# A minibinder on the strand edge of D-aminoacyl-tRNA deacylase

The surface covered by this binder consisted of an exposed β-strand edge and a neighbouring, largely hydrophobic patch bordered by loops. It belonged to D-aminoacyl-tRNA deacylase from an unclassified member of Candidatus Stahlbacteria.

Target sequence: MIAVVQRVKEAYCSVDGKIVSRIGNGLLILIGVEKSDTIENVDRLAEKCVYLRCFGDNKGKMSLSLMDVGGECMVISQVTLLAGTSKGRRPDFSRASSPSSASEFYHKFIDAIKGYDISVKKGVFGAHMQIGLINDGPVTLILEG

Starting minibinder, 63 residues: GIIEVELESKESKNTIINFVDFGDTDESREEILAEARAQGDQLIALLTRHFGEPWSVKSIRFR

This is the structural model for those sequences.
Amino acid sequence: MIAVVQRVKEAYCSVDGKIVSRIGNGLLILIGVEKSDTIENVDRLAEKCVYLRCFGDNKGKMSLSLMDVGGECMVISQVTLLAGTSKGRRPDFSRASSPSSASEFYHKFIDAIKGYDISVKKGVFGAHMQIGLINDGPVTLILEG
Amino acid sequence: GIIEVELESKESKNTIINFVDFGDTDESREEILAEARAQGDQLIALLTRHFGEPWSVKSIRFR
Repeated sequence: MIAVVQRVKEAYCSVDGKIVSRIGNGLLILIGVEKSDTIENVDRLAEKCVYLRCFGDNKGKMSLSLMDVGGECMVISQVTLLAGTSKGRRPDFSRASSPSSASEFYHKFIDAIKGYDISVKKGVFGAHMQIGLINDGPVTLILEG
Repeated sequence: GIIEVELESKESKNTIINFVDFGDTDESREEILAEARAQGDQLIALLTRHFGEPWSVKSIRFR
């Protein structure tokens, strides 16, 4: 399981022009579920995200985690959709999980973060989502579980 | 000021809108646009590499 993690001043998710979720200061987490993913991968990635030291302390060093600052997070499923014909005539699903499996691990990842008493907002799995954010920094990191 | 950098992919159901807040700055309009574009390009590189789909800048607008 792979996460693109962005430190944000705020973020929102909208579907059909309507905002479905919003956060303030915290992390926007775009996740991709892979065929080989297990529950252990989900739990490890959740732990890495909540303890990621990417928030500034009193001296401006990135020494604080989401846990330390009491921030929110927004979790968005970023499924690689190679089902279209834009790159070629045949879809390639070699890495990507099935939609049902991806949905299951997406929700398990959200539940794992909630287990740390973190405020978690989410998108609508499988929808055409507009994800808006104000970067804080910017700080963008890649985590793997 | 705020600059809207909209990112898209033909293969993703998601679009991403990166809002760059420049606040008060001595930088020119051209410099601000270049920085906003550079932040979008960095995110494009990461999404393309790690999710295996091409992303591009759809639009850049002042707000």

At the start, the binder's second strand paired with the target's backbone from Met129 to Leu133. Its first helix lay across the adjoining patch, placing Phe51 among target Ile2, Val4 and Leu30. All structures and binding outcomes here were computational estimates, and none was measured. Each mutant was made from the best design so far, called the parent, and substitutions always refer to the binder.

## K13G+G52K

With K13G+G52K, the modelled complex seemed about as tightly bound, and the parent was kept. Binder Lys13 had hydrogen-bonded to the backbone of target Gly126 and Met129 and rested against Ala127 and His128. Glycine gave up these contacts, while binder Ser12 gained a backbone hydrogen bond to His128. In a binder loop, Lys52 only grazed target Arg95.

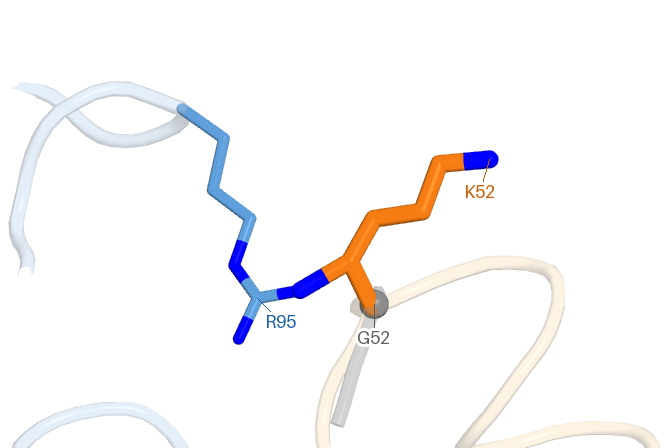
G52K near target Arg95, with the old residue in gray, the new one in orange and the target's residues in blue. The close-ups each come from a single predicted structure, whose polar contacts are dashed; some don't hold up in repeat predictions, and the text doesn't count them.

## N18S+P54A

Next to the parent, the N18S+P54A mutant was predicted to bind about equally well and was set aside. On the binder's pairing strand, Ser18 preserved asparagine's hydrogen bond to target Asn135 and also touched Leu133. Loop position 54 made no lasting contact in either form.

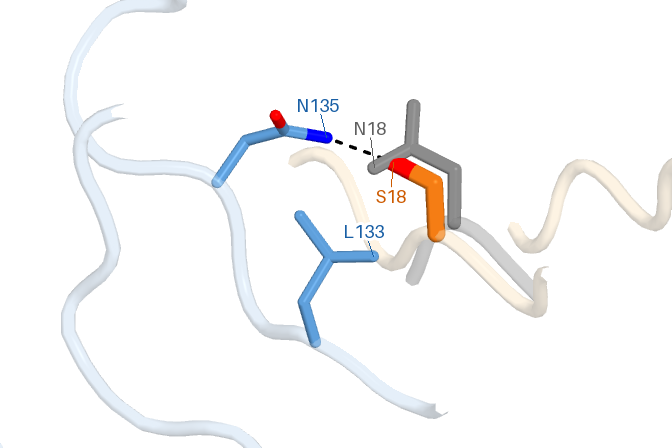
N18S beside target Leu133 and Asn135.

## E11Y+K13Q

Grafting E11Y+K13Q onto the parent left its predicted grip essentially unchanged, and neither substitution was kept. Binder Glu11 had only brushed target Leu81, whereas tyrosine lay against Pro91 and Phe93 and formed a backbone hydrogen bond with Thr80. Binder Gln13 reproduced lysine's contacts. The added aromatic packing brought no evident benefit.

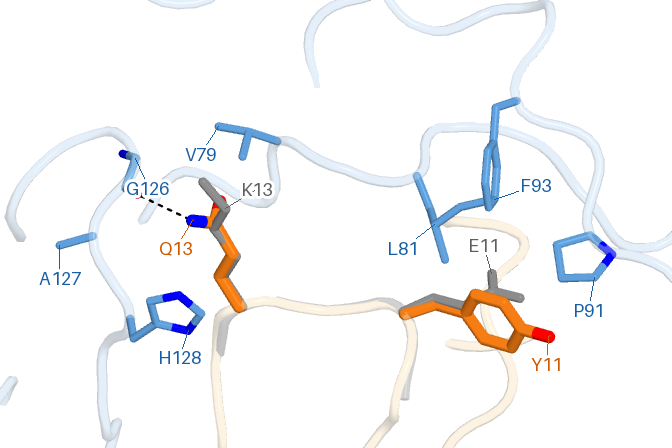
E11Y and K13Q with target Leu81, Pro91, Phe93 and Gly126 to His128.

## K13G+L46A+P54G

The K13G+L46A+P54G mutant looked like neither a better nor a worse binder in the predictions, so the parent stayed. Gly13 again shed lysine's contacts, and Gly54 made no steady ones. On the binder's helix, Leu46 had rested on target Thr140 and Ile142, while alanine scarcely reached the surface, suggesting that this packing was dispensable.

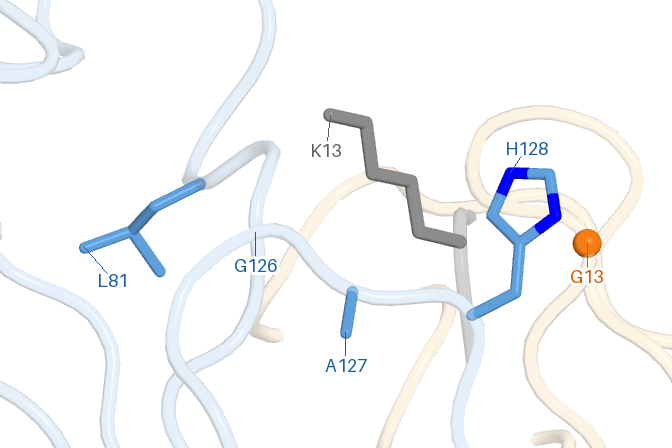
K13G near target Leu81, Gly126, Ala127 and His128.

## N14L+L46Y+H50M

With N14L+L46Y+H50M, the modelled complex seemed more loosely bound. Binder Asn14 had hydrogen-bonded to target Gln78 and the Ser77 backbone, but leucine offered only packing. On the helix, Tyr46 kept leucine's partners, and Met50 spread onto target Ile2 and Val4 as binder Phe51 left Ile2. No single substitution could be blamed.

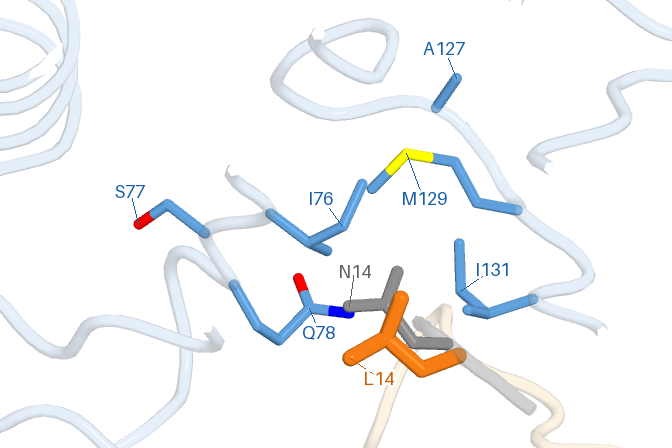
N14L among target Ile76, Ser77, Gln78 and Met129.

## I17F+N18Q

Next to the parent, the I17F+N18Q mutant was predicted to bind better, and it became the new parent. Binder Phe17 retained the backbone pairing with target Ile131 and Leu133 and added packing against Gln130. Binder Gln18 traded a hydrogen bond to target Asn135 for one to Gln6 and lay along Leu133 and Asn135, while binder Gln39 took up the Asn135 bond. The longer side chains plausibly covered the strand edge more fully, though their contributions could not be separated.

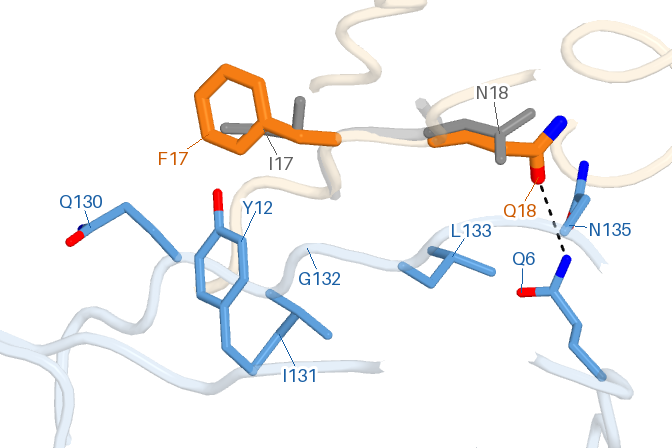
I17F and N18Q with target Gln6, Gln130, Leu133 and Asn135.

## F17Y+Q18P+F51L

Grafting F17Y+Q18P+F51L onto the parent loosened its predicted grip. Tyr17 kept phenylalanine's contacts, but Pro18 lost target Gln6 and Asn135, and the smaller Leu51 no longer reached target Ile31 or Gly32. Binder Ser12 and Lys13 also lost hydrogen bonds. Proline generally fits β-strands poorly and may have contributed.

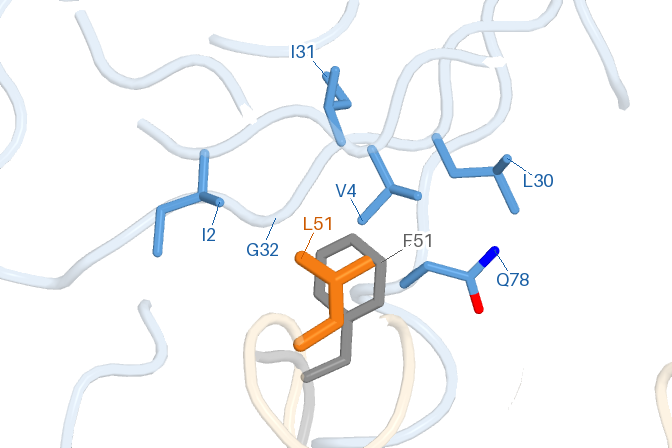
F51L among target Ile2, Val4, Leu30 to Gly32, and Gln78.

## N14H+E53L

The N14H+E53L mutant looked like a worse binder than the parent in the predictions. His14 retained asparagine's contacts. Binder loop residue Glu53 had hydrogen-bonded to target Gln78, and leucine kept only the packing against Thr80. The lost polar contact or the bulkier histidine could have been responsible.

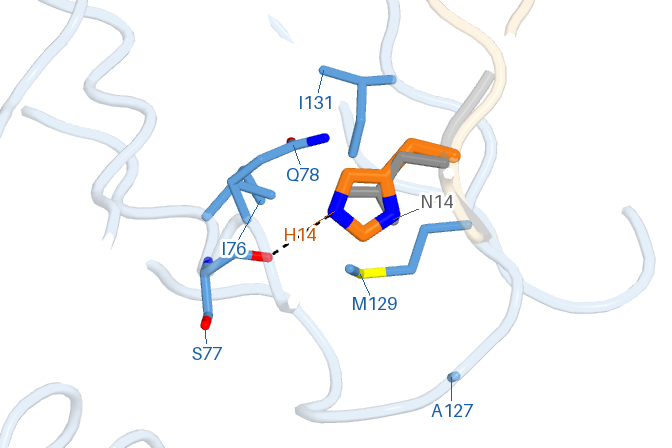
N14H beside target Ser77, Gln78 and Met129.

## K13G+F19R+L46A

With K13G+F19R+L46A, the modelled complex seemed more tightly bound, and all three were carried forward. Binder Arg19 kept the backbone pairing and the contact with target Ile134 but gave up phenylalanine's packing against Tyr12 and Leu133. Gly13 and Ala46 hardly met the target. Binder Ile16 settled onto target Ile131, and binder Asn14 switched its hydrogen bonding from Ser77 and Gln78 to the Met129 backbone.

K13G and L46A had been neutral in an earlier combination, which pointed toward F19R without isolating it. The contacts did not clearly explain the gain.

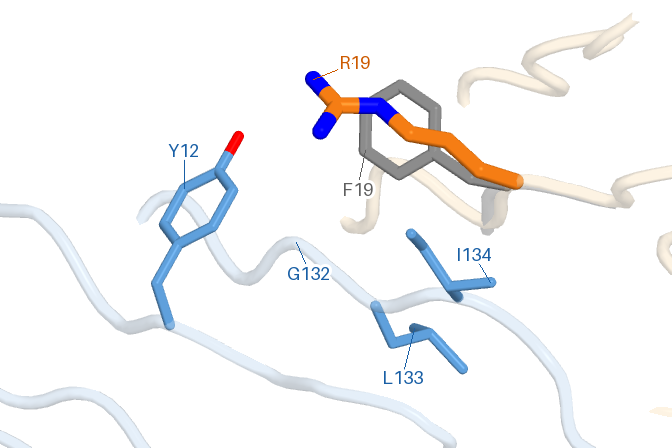
F19R beside target Tyr12, Gly132, Leu133 and Ile134.

## V20S+H50L

Next to the new parent, the V20S+H50L mutant was predicted to bind worse. Binder Ser20 added a hydrogen bond to target Asn135, but binder Gln39 lost its own. On the helix, Leu50 left histidine's partner, target Ile142, for Ile2, Val4 and Leu30, and binder Phe51 lost Ile2. Both new side chains may have competed for sites that were already served.

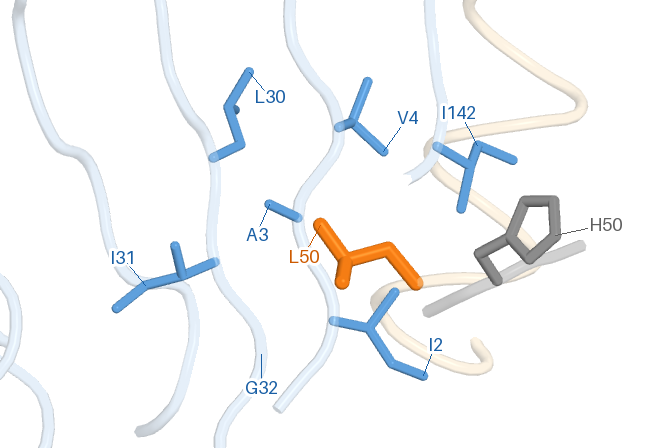
H50L with target Ile2, Val4, Leu30 and Ile142.

## S12N+Q18E+R29E

Grafting S12N+Q18E+R29E onto the parent weakened its computed grip. Glu18 kept glutamine's packing and added hydrogen bonds to target Gln6 and Asn135. Binder Asn12 remained marginal, and position 29 had no stable contact. These contacts did not account for the decline, although partly burying a charge at position 18 could have been costly.

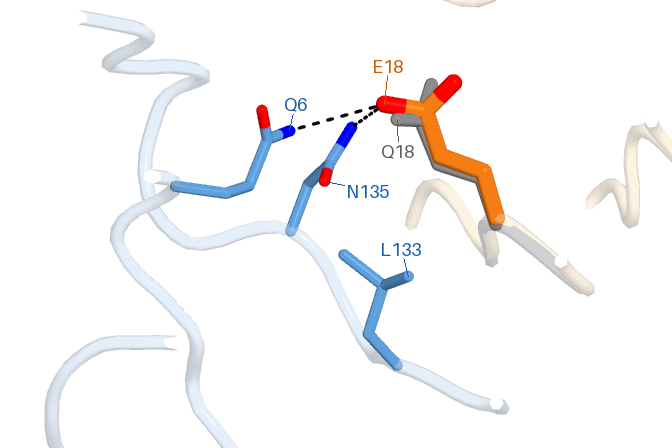
Q18E with target Gln6, Leu133 and Asn135.

## D21E+L43F

The D21E+L43F mutant looked no better and no worse in predicted binding, and the parent was retained. Unlike the shorter aspartate, binder Glu21 formed a salt bridge with target Lys9 and touched Ile134. On the helix, Phe43 pressed against target Gln6 and Thr140, which leucine had only skimmed. The extra contacts gave no net advantage.

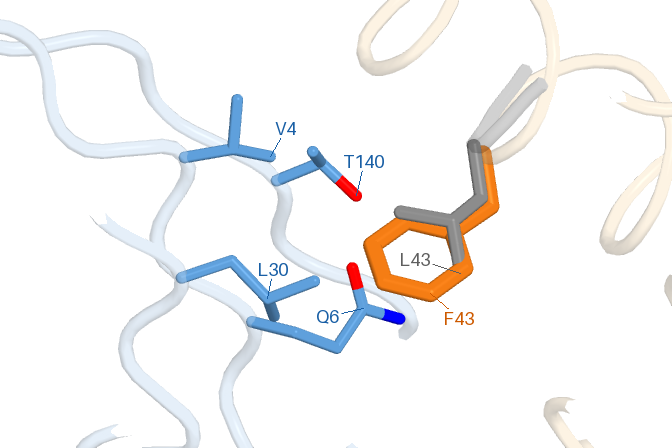
L43F near target Val4, Gln6, Leu30 and Thr140.

## L43I+L47V

With L43I+L47V, the complex was predicted to be far more loosely bound, and the binder could not be placed reliably. In the parent, Leu47 had rested on target Val4. Both replacements were β-branched and so less suited to a helix than leucine, which may have unsettled this face of the binder.

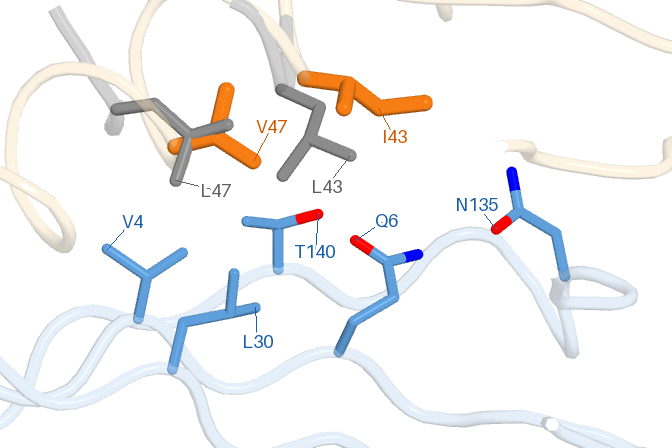
L43I and L47V laid onto the parent's pose, near target Val4, Gln6, Leu30 and Thr140.

## H50F+F51N+E53H

Next to the parent, the H50F+F51N+E53H mutant was expected to bind about equally well and was not adopted. Asn51 abandoned nearly all of phenylalanine's broad contact, and His53 touched target Thr80 without glutamate's hydrogen bond. However, Phe50 moved from target Ile142 to Ile2, while binder Ala46 and Leu47 gained target Ile142 and Leu30, respectively. Neighbouring helix residues apparently compensated for the missing ring.

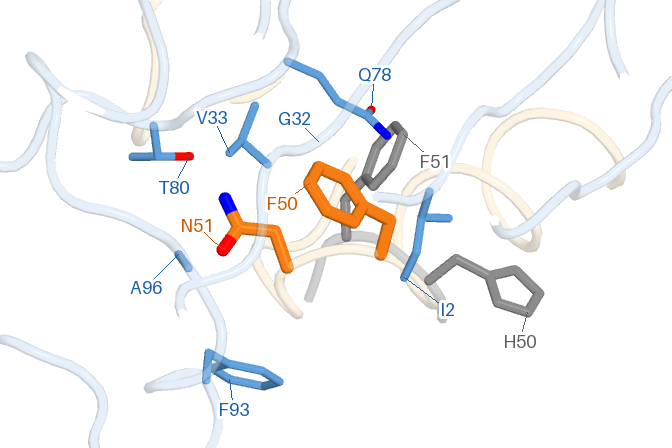
H50F and F51N with target Ile2, Gly32, Gln78 and Thr80.

## D21E+R29E

Grafting D21E+R29E onto the parent left its predicted grip about the same, so the parent stood. Binder Glu21 again reached target Lys9 and Ile134, and binder Glu29 made no steady contact. Once more the salt bridge brought no evident gain, perhaps because water competed for both charges.

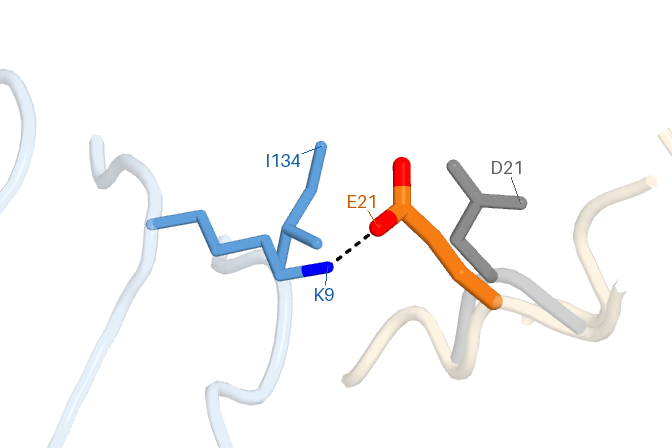
D21E beside target Lys9 and Ile134.

## F17L+L47M+P54Y

The F17L+L47M+P54Y mutant looked like a poorer binder than the parent when modelled. Leu17 preserved the backbone pairing but lost target Gln130, and binder Gln18 slipped off Asn135. Met47 shifted from target Val4 to Leu30 and Gln78, while Tyr54 found no lasting partner. Either the missing ring or the altered helix packing could have mattered.

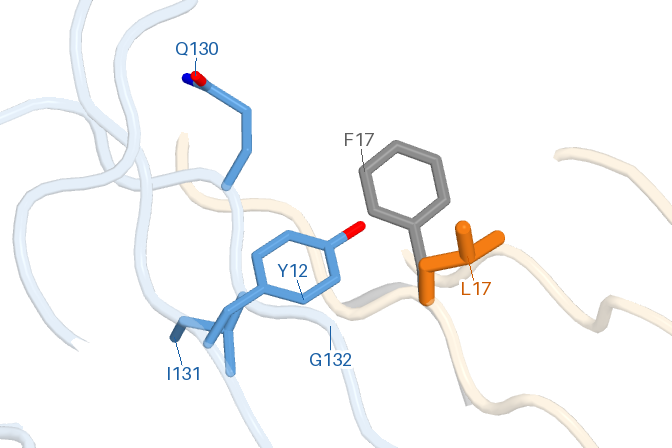
F17L near target Tyr12 and Gln130 to Gly132.

## N14M+F17Q

With N14M+F17Q, the modelled complex seemed much more loosely bound. Met14 still touched target Met129 but lacked asparagine's hydrogen bond to its backbone. Gln17 exchanged the packing against target Gln130 for a hydrogen bond to Tyr12. The result was consistent with a preference for asparagine and phenylalanine at these binder positions.

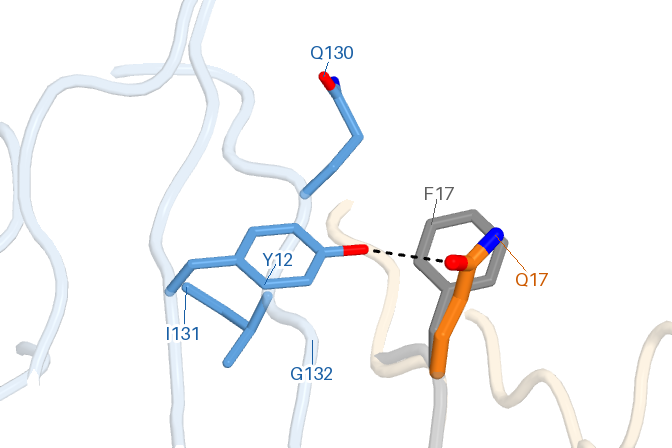
F17Q near target Tyr12 and Gln130 to Gly132.

## I16D+F17S+E53Q

Next to the parent, the I16D+F17S+E53Q mutant was predicted to bind far worse, with no dependable bound arrangement. The parent's Ile16 and Phe17 had covered target Ile131 and Gln130, and its Glu53 had hydrogen-bonded to Thr80. Placing a carboxylate against nonpolar surface while removing the adjacent ring probably undermined the strand pairing.

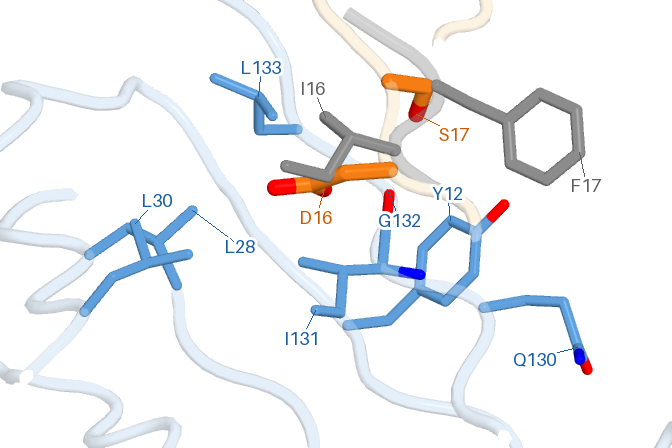
I16D and F17S laid onto the parent's pose, near target Leu28, Leu30, Gln130, Ile131 and Leu133.

## I16L+L43Q

Grafting I16L+L43Q onto the parent greatly loosened its predicted grip. Leu16 kept target Ile131 and added Leu133, which binder Gln18 lost. Gln43 replaced leucine's glancing contacts with a hydrogen bond to target Gln6. These modest shifts did not explain so large a decline, though leucine's weaker strand preference or the new polarity on the helix may have contributed.

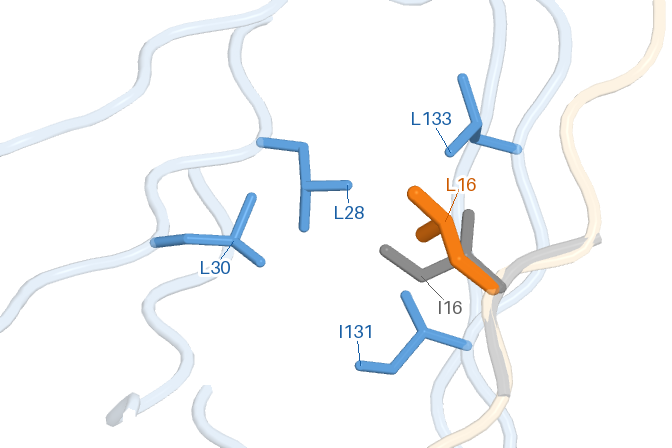
I16L among target Leu28, Leu30, Ile131 and Leu133.

## What the target wanted from a binder

The best design carried K13G+I17F+N18Q+F19R+L46A. It was predicted to bind far better than the starting design, with a confidently modelled interface.

Final sequence: GIIEVELESKESGNTIFQRVDFGDTDESREEILAEARAQGDQLIAALTRHFGEPWSVKSIRFR

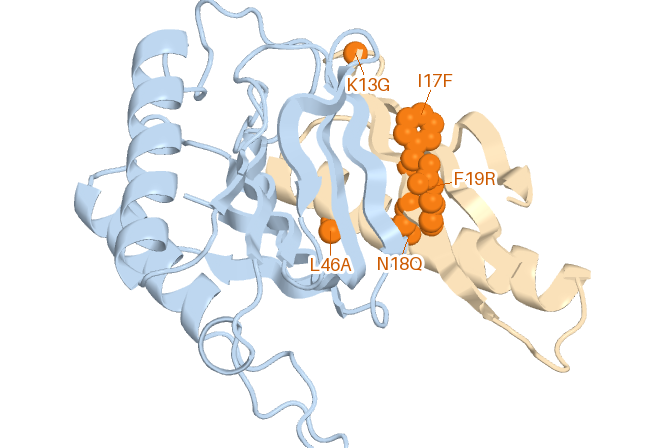
The final complex, with the target in pale blue, the binder in pale orange and side chains that differ from the start as orange spheres.

The predictions favored a binder strand paired through positions 15, 17 and 19 with target Met129 to Asn135. Along it, they favored a small hydrogen-bonding amide at 14, hydrophobic isoleucine at 16, phenylalanine at 17 against target Gln130, neutral glutamine at 18 and probably arginine at 19. On the helix, they favored covering target Ile2, Val4, Leu30 and Ile142 with Leu47, His50 and Phe51, although a combination that moved the phenylalanine to position 50 was tolerated. Binder Gln39 and Glu53 supplied flanking hydrogen bonds.

Binder positions 13 and 46 needed no large side chain, and extra contacts from 11 and 21 brought no predicted gain. The predictions most strongly disfavored combinations with polar replacements at 16 or 17, β-branched residues at 43 and 47, or leucine at 16 with glutamine at 43. Because the substitutions always came in groups, each single-position preference remained an inference.